# Refining a minibinder against a Symploca cupin protein

The target was a cupin domain-containing protein from an unclassified Symploca, possibly a single domain of it. Its site combined an exposed tryptophan and phenylalanine with surrounding loops and charged side chains. A 76-residue minibinder lay across this surface, mainly through its first and third helices.

Target sequence: MNPDSRIVESDTLNWETWLPEQQTDRGNVFWKTIISSDRTVSQDLTLGLAVIPPGEALHPHQHDQSEVYYILEGTGVMFLGKNEHAVKTGTAIYMPGNALHSLKNTGSKPLQFLYVFATDSFADITYRFNSQAQSNS

Starting binder sequence: MSLKEEVMVLLIILLKLIEKEDSDDEDPDKEQLIRKVQSLIRMLEETDDEDEIREIRERANIVVERFLEYLKKKNQ

Backbone model:
Amino acid sequence: MNPDSRIVESDTLNWETWLPEQQTDRGNVFWKTIISSDRTVSQDLTLGLAVIPPGEALHPHQHDQSEVYYILEGTGVMFLGKNEHAVKTGTAIYMPGNALHSLKNTGSKPLQFLYVFATDSFADITYRFNSQAQSNS
Amino acid sequence: MSLKEEVMVLLIILLKLIEKEDSDDEDPDKEQLIRKVQSLIRMLEETDDEDEIREIRERANIVVERFLEYLKKKNQ
């Protein structure tokens, strides 16, 4: 572990995405892991940067940990349980633990957002995607 | 998953998303992105050397950035 990994330049980080077989259930999303205890000298908090291309979405899911999004660029629709909310640059969203949520890019530009979990590492998180919600449309 | 598999996944998904844009017209910038991704896939298929795979990953990250820039300009 690099002793200086408490300060991170995100433009040097690798883009990540879901496994090919997971793309249908989870959506076409790219992200960078910026702060996470398995990669940086940190605890109690994580930070990532995600991008949803136009016409794509992060599909409905939940996890034990509470989470915050902060929208950097683009527009879309955030679903929190049964409620939907338009989002834009500057929108912040708090998801309590196990809240069902999803985010769709309804704009023509990439939808970029920061995401934060109140936990040591992204490896702590088990994402539970709701394939039954898709069948009930 | 191995590093090689992770990089291949990124390249395959990236290619799919680039090809999805503007399917009716040839766009020189889009075609250049496609050619770069295809070249990286071929290079990746031909190596098991981790240093070479890391170099391919670095190039793949650059293509993602260029694709995002392309999307911003195209929709401006």
């Amino acid at each position: 572990m690099n002793p200086d990994s408490r300060i991170v330049e995100s433009d040097t980080l690798n883009w990540e995405t879901w496994l090919p077989e997971q793309q249908t259930d989870r959506g076409n999303v790219f992200w960078k892991t910026i702060i996470s205890s398995d990669r940086t000298v940190s605890q109690d908090l994580t930070l990532g940067l995600a991008v949803i291309p136009p016409g794509e979405a992060l599909h409905p899911h939940q996890h034990d940990q509470s989470e915050v999004y902060y929208i950097l660029e683009g527009t879309g629709v955030m679903f929190l349980g049964k409620n939907e909310h338009a989002v834009k640059t500057g929108t912040a969203i708090y998801m309590p633990g196990n809240a069902l949520h999803s985010l769709k890019n309804t704009g023509s530009k990439p939808l970029q957002f920061l995401y934060v979990f109140a936990t040591d590492s992204f490896a702590d998180i088990t994402y539970r995607f709701n394939s039954q919600a898709q069948s009930n449309s | 998953m191995s590093l090689k598999e992770e990089v291949m996944v990124l390249l395959i998904i990236l290619l799919k998303l680039i090809e999805k844009e503007d399917s009716d017209d040839e766009d020189p910038d889009k075609e250049q992105l496609i050619r770069k991704v295809q070249s990286l896939i071929r290079m990746l298929e031909e190596t098991d050397d981790e240093d070479e795979i890391r170099e391919i990953r670095e190039r793949a990250n650059i293509v993602v950035e260029r694709f995002l820039e392309y999307l911003k300009k195209k929709n401006q």

All structures and changes in binding described here were computed predictions, not measurements. Each mutant was built from and compared with the reference, meaning the best design up to that point. All substitutions were in the binder.

## 1. p.Glu21Gln

Binder Glu21 sat in a loop, without lasting contact with the target. The mutant was predicted to bind more tightly and became the reference. Gln21 made no stable contact either, so contacts did not explain the gain, although removing a negative charge may have suited this acidic target.

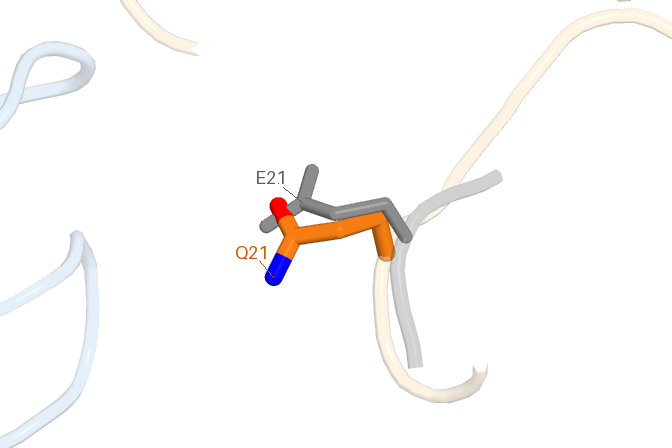
Close-up of p.Glu21Gln, with the old side chain gray and the new one orange; target residues, blue in close-ups, were too distant to draw. Here and below, any dashes link polar atoms that lie close in one sampled model; some don't hold up in repeat predictions, and the text doesn't count them.

## 2. p.Leu10Ser

Leu10, in the binder's first helix, rested against target Trp15 and Phe30. With serine there, the design was predicted to bind much more weakly. It could not be placed reliably on the target, probably because a small polar residue covered those aromatic rings poorly.

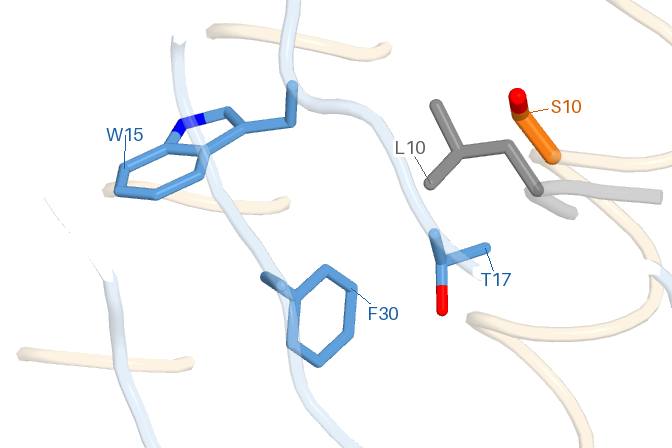
p.Leu10Ser beside target Trp15, Thr17 and Phe30.

## 3. p.Leu68Ile

In the third helix, binder Leu68 nestled among target Trp15, Val51 and Pro110. Predicted binding was essentially unchanged, and the reference stayed. Ile68 kept the same partners, while binder Leu71 gained contact with target Pro53. The patch apparently accepted a differently branched hydrocarbon of equal size.

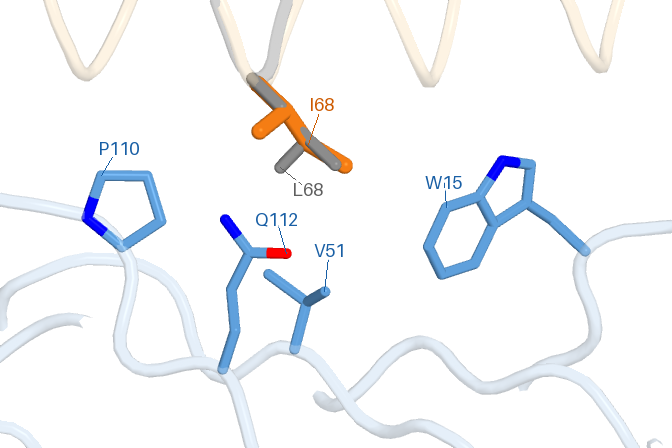
p.Leu68Ile among target Trp15, Val51, Pro110 and Gln112.

## 4. p.Leu68Glu

Glutamate next replaced the same leucine, facing target Trp15, Val51 and Pro110. This mutant was predicted to bind far more weakly. No dependable bound arrangement emerged, plausibly because stripping water from a carboxylate against a nonpolar surface is costly.

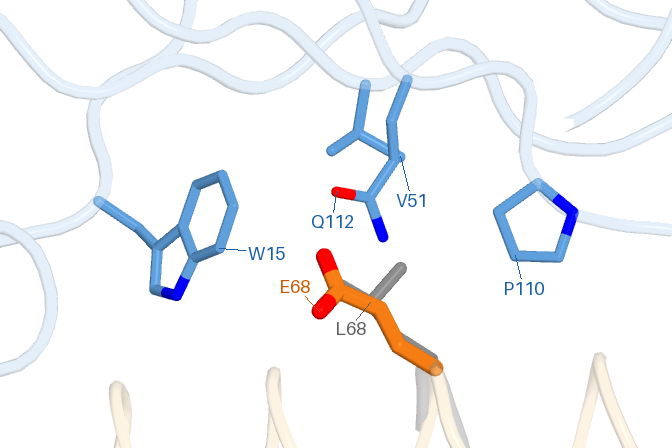
p.Leu68Glu laid onto the reference pose, with target Trp15, Val51, Pro110 and Gln112.

## 5. p.Leu14Lys

Binder Leu14, in the first helix, only grazed target Phe30. The lysine mutant was predicted to bind much more weakly, and its position on the target was uncertain. So light a contact hardly explained the loss. Lysine may have brought charge too near the ring or disturbed the binder's own packing.

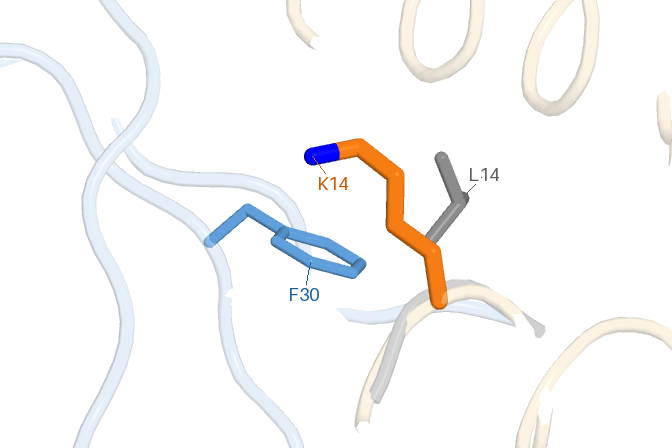
p.Leu14Lys next to target Phe30.

## 6. p.Leu68Arg

This substitution put a long, positive side chain where binder Leu68 met target Trp15, Val51 and Pro110. Predicted binding fell sharply, leaving no trustworthy model of the complex. Since both charges had fared badly, the patch seemed to require nonpolar contact.

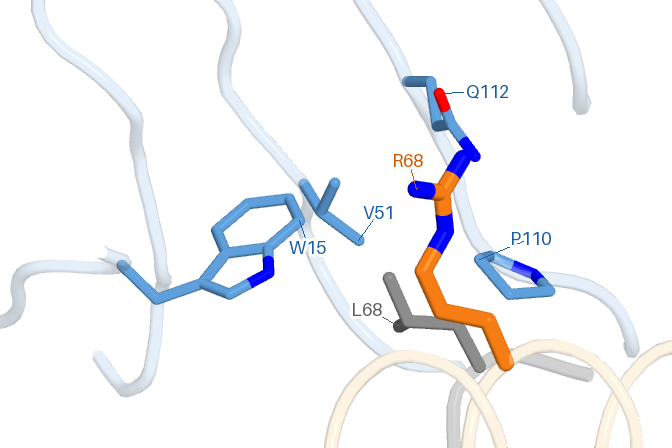
p.Leu68Arg superposed on the reference pose, with target Trp15, Val51, Pro110 and Gln112.

## 7. p.Lys16Leu/p.Asn75Gln

Binder Lys16, in the first helix, brushed target Asn28, while binder Asn75, in the third, hydrogen-bonded to the backbone of target Ser108. The double mutant was predicted to bind far more weakly. Neither new residue held a steady contact. The longer glutamine may have misplaced the bonding amide, but either substitution could have been responsible.

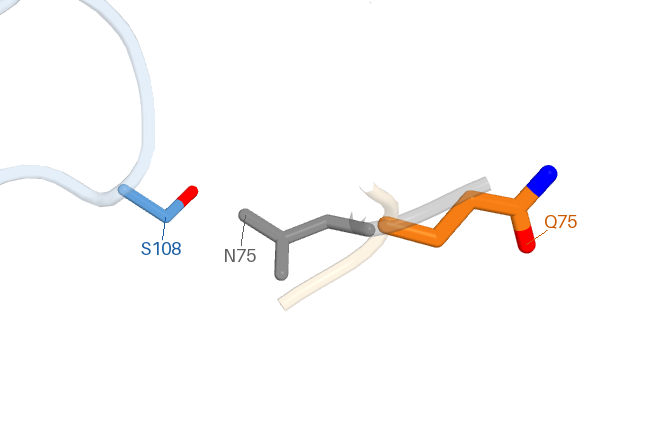
p.Asn75Gln near target Ser108.

## 8. p.Glu65Asp

Glu65, in the binder's third helix, leaned on target Trp15, hydrogen-bonded to it and formed a salt bridge with target Lys32. The aspartate mutant was predicted to bind more tightly and became the reference. Asp65 retained only the hydrogen bond, so no added contact accounted for the gain. Perhaps the shorter side chain gave up less freedom in forming that bond.

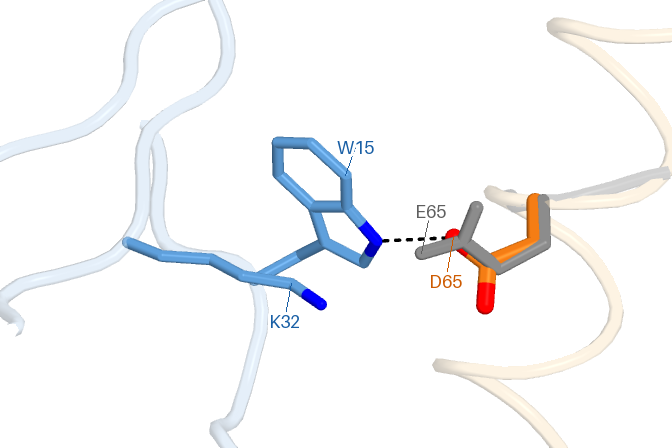
p.Glu65Asp with target Trp15 and Lys32.

## 9. p.Val64Trp/p.Lys72Tyr

Both positions lay in the binder's third helix. Val64 touched target Trp15, and Lys72 lay against target Pro110 and Glu73, forming a salt bridge with the latter. Together, the substitutions greatly weakened predicted binding.

Trp64 reached target Phe30 as well, Tyr72 traded the salt bridge for hydrogen bonds with target Lys109 and Gln112, and binder Leu17 met target Pro53. However, binder Ile13 lost target Thr17 and Pro20, and binder Leu68 lost target Val51. The added bulk may have shifted the helices.

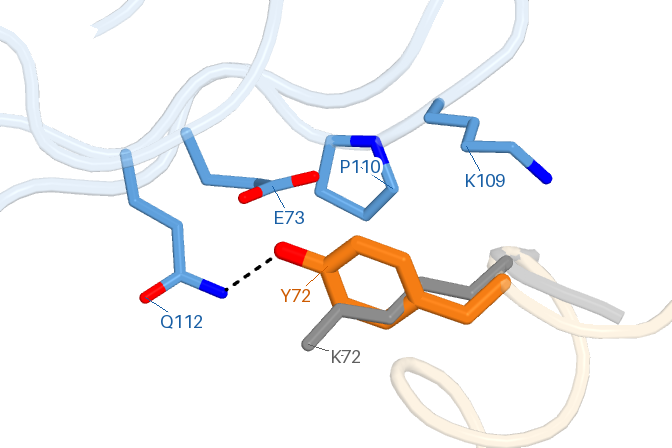
p.Lys72Tyr with target Glu73, Lys109, Pro110 and Gln112.

## 10. p.Ile13Arg/p.Asn61Asp

Binder Ile13, in the first helix, contacted target Thr17, Pro20, Gln23 and Phe30. Binder Asn61, in the third, hydrogen-bonded to target Asn14 and the Trp15 backbone. The mutant was predicted to bind about as tightly as the reference and was not kept.

Asp61 preserved those bonds. Arg13 lost target Pro20 but hydrogen-bonded to target Thr17 and the Trp18 backbone, and binder Leu17 and Arg57 also gained contacts. The new bonds may merely have repaid the cost of displacing water.

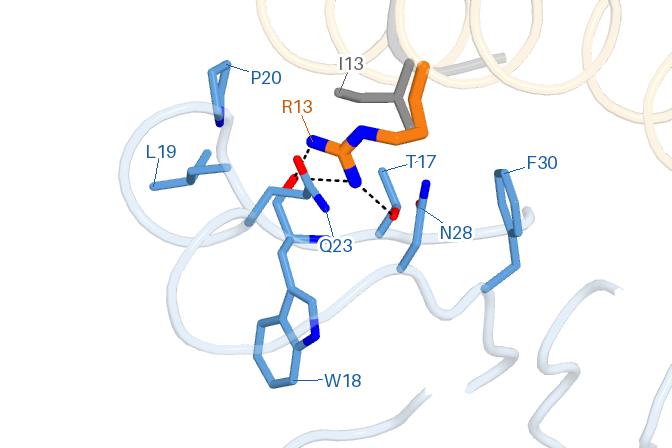
p.Ile13Arg amid target residues including Thr17, Trp18, Pro20, Gln23 and Phe30.

## 11. p.Leu68Ala

Alanine left a methyl group where binder Leu68 touched target Trp15, Val51 and Pro110. The design was predicted to bind much more weakly and had no well-defined placement. Nonpolar character alone seemed insufficient without the volume to fill the patch.

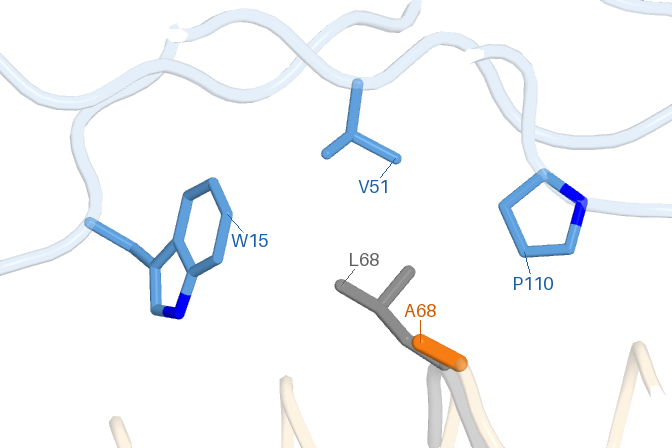
p.Leu68Ala facing target Trp15, Val51 and Pro110.

## 12. p.Leu10Phe/p.Val64Ile

Binder Leu10 contacted target Trp15 and Phe30, while binder Val64 reached only the former. With both enlarged, the mutant was predicted to bind far more weakly. Each new side chain touched both rings, but binder Ile13 again lost target Thr17 and Pro20. Crowding was a plausible cause, though neither substitution was tested alone.

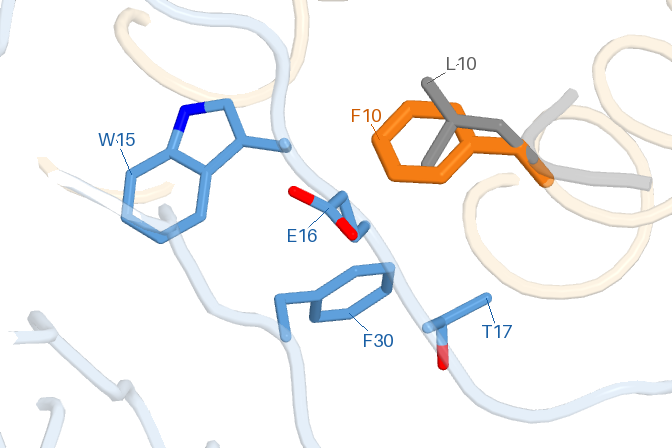
p.Leu10Phe beside target Trp15, Glu16, Thr17 and Phe30.

## 13. p.Leu17Ser

Leu17, in the binder's first helix, lay against target Asn28 and Phe30. Serine gave a design predicted to bind more tightly, which became the reference. Ser17 still touched target Phe30 and now hydrogen-bonded to Asn28, while binder Leu14 settled against the same ring. A small hydroxyl group probably suited this polar edge of the aromatic patch.

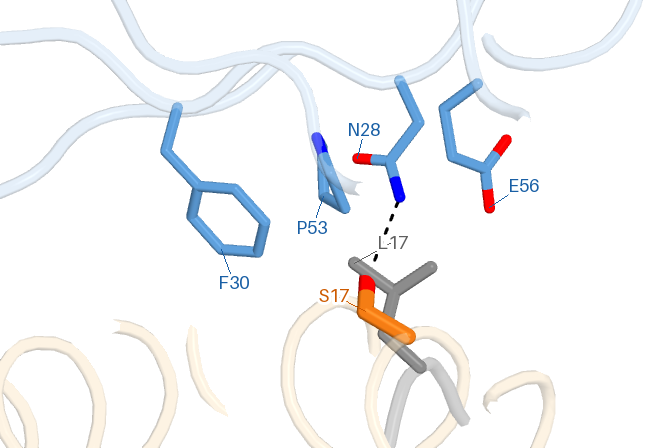
p.Leu17Ser with target Asn28, Phe30, Pro53 and Glu56.

## 14. p.Asn61Phe/p.Leu68Val

Binder Asn61 hydrogen-bonded to target Asn14 and the Trp15 backbone, and binder Leu68 covered target Trp15, Val51 and Pro110. Replacing both made predicted binding much weaker, with no reliable complex to inspect. Phenylalanine's side chain could not supply those bonds, and valine may have underfilled the patch, but their effects could not be separated.

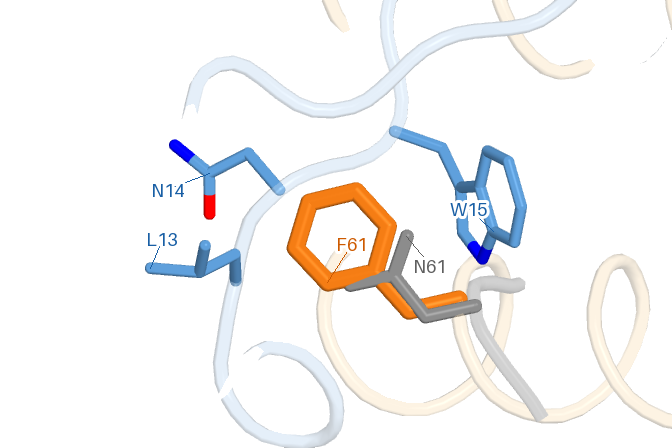
p.Asn61Phe near target Leu13, Asn14 and Trp15.

## 15. p.Lys72Tyr

Binder Lys72, which touched target Pro110 and paired with target Glu73, was now changed alone. Predicted binding stayed about level, so lysine was retained. Tyr72 hydrogen-bonded to target Glu73, kept Pro110, and added packing and a backbone hydrogen bond with Lys109, apparently offsetting the lost salt bridge. This pointed to binder Trp64 as the likelier problem in mutant 9, although the reference had since changed.

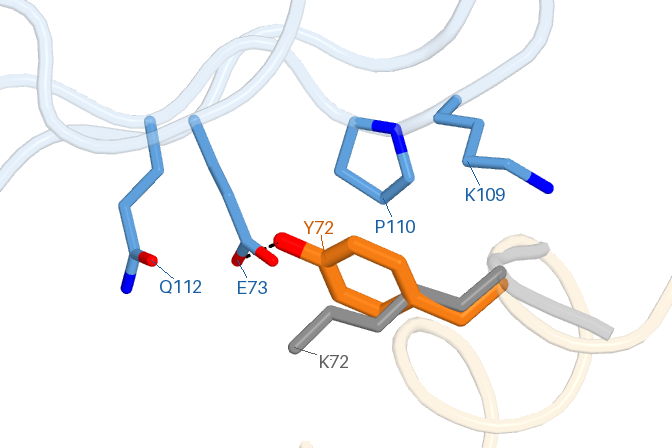
p.Lys72Tyr alongside target Glu73, Lys109, Pro110 and Gln112.

## 16. p.Val64Met/p.Asn75Ala

Binder Val64 rested on target Trp15, and binder Asn75 touched target Ser108 and hydrogen-bonded to its backbone. This mutant was predicted to bind more tightly and became the reference.

Met64 spanned target Trp15 and Phe30, while binder Leu14 lost contact with the latter. Ala75 sat against target Ser108 and Lys109 without the hydrogen bond. Tryptophan and isoleucine had also reached both rings, so methionine's flexibility may have mattered, but neither substitution could be credited alone.

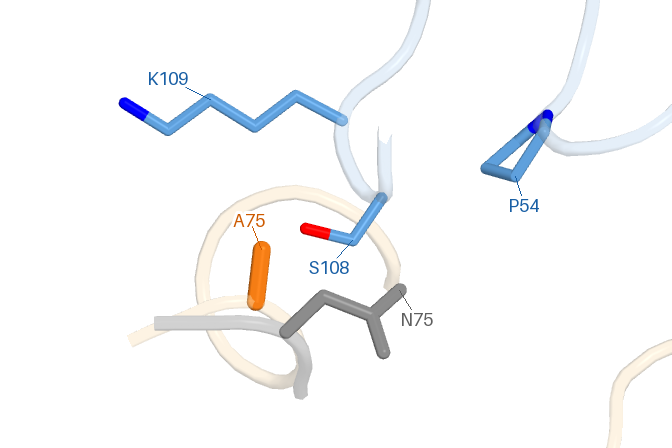
p.Asn75Ala with target Pro54, Ser108 and Lys109.

## The final design

Mutant 16 was the best overall. It carried p.Leu17Ser/p.Glu21Gln/p.Val64Met/p.Glu65Asp/p.Asn75Ala and was predicted to bind far more tightly than the starting design, with a confidently modelled interface.

Final binder sequence: MSLKEEVMVLLIILLKSIEKQDSDDEDPDKEQLIRKVQSLIRMLEETDDEDEIREIRERANIVMDRFLEYLKKKAQ

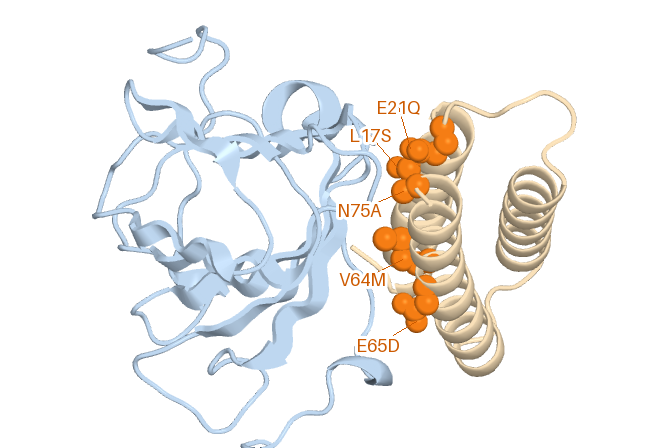
The final complex, with the target pale blue, the binder pale orange and side chains differing from the start as orange spheres.

## What the predictions favored

The modelled interface centered on target Trp15 and Phe30, covered by medium-sized nonpolar binder residues: Leu10, Ile13, Met64 and Leu68. Position 68, which also met target Val51 and Pro110, accepted isoleucine as well.

Around that core, the predictions favored short hydrogen-bonding side chains on the binder: Ser17 for target Asn28, Asn61 for target Asn14 and the Trp15 backbone, and Asp65 for target Trp15. Neutral glutamine was preferred to glutamate at binder position 21, lysine or tyrosine served at 72, and Ala75 was favored together with Met64.

The predictions argued against serine at binder position 10, lysine at 14, and charge or alanine at 68. Less certainly, because the evidence came from paired substitutions, they also discouraged aromatic bulk at 10, 61 and 64, and Leu16 combined with Gln75.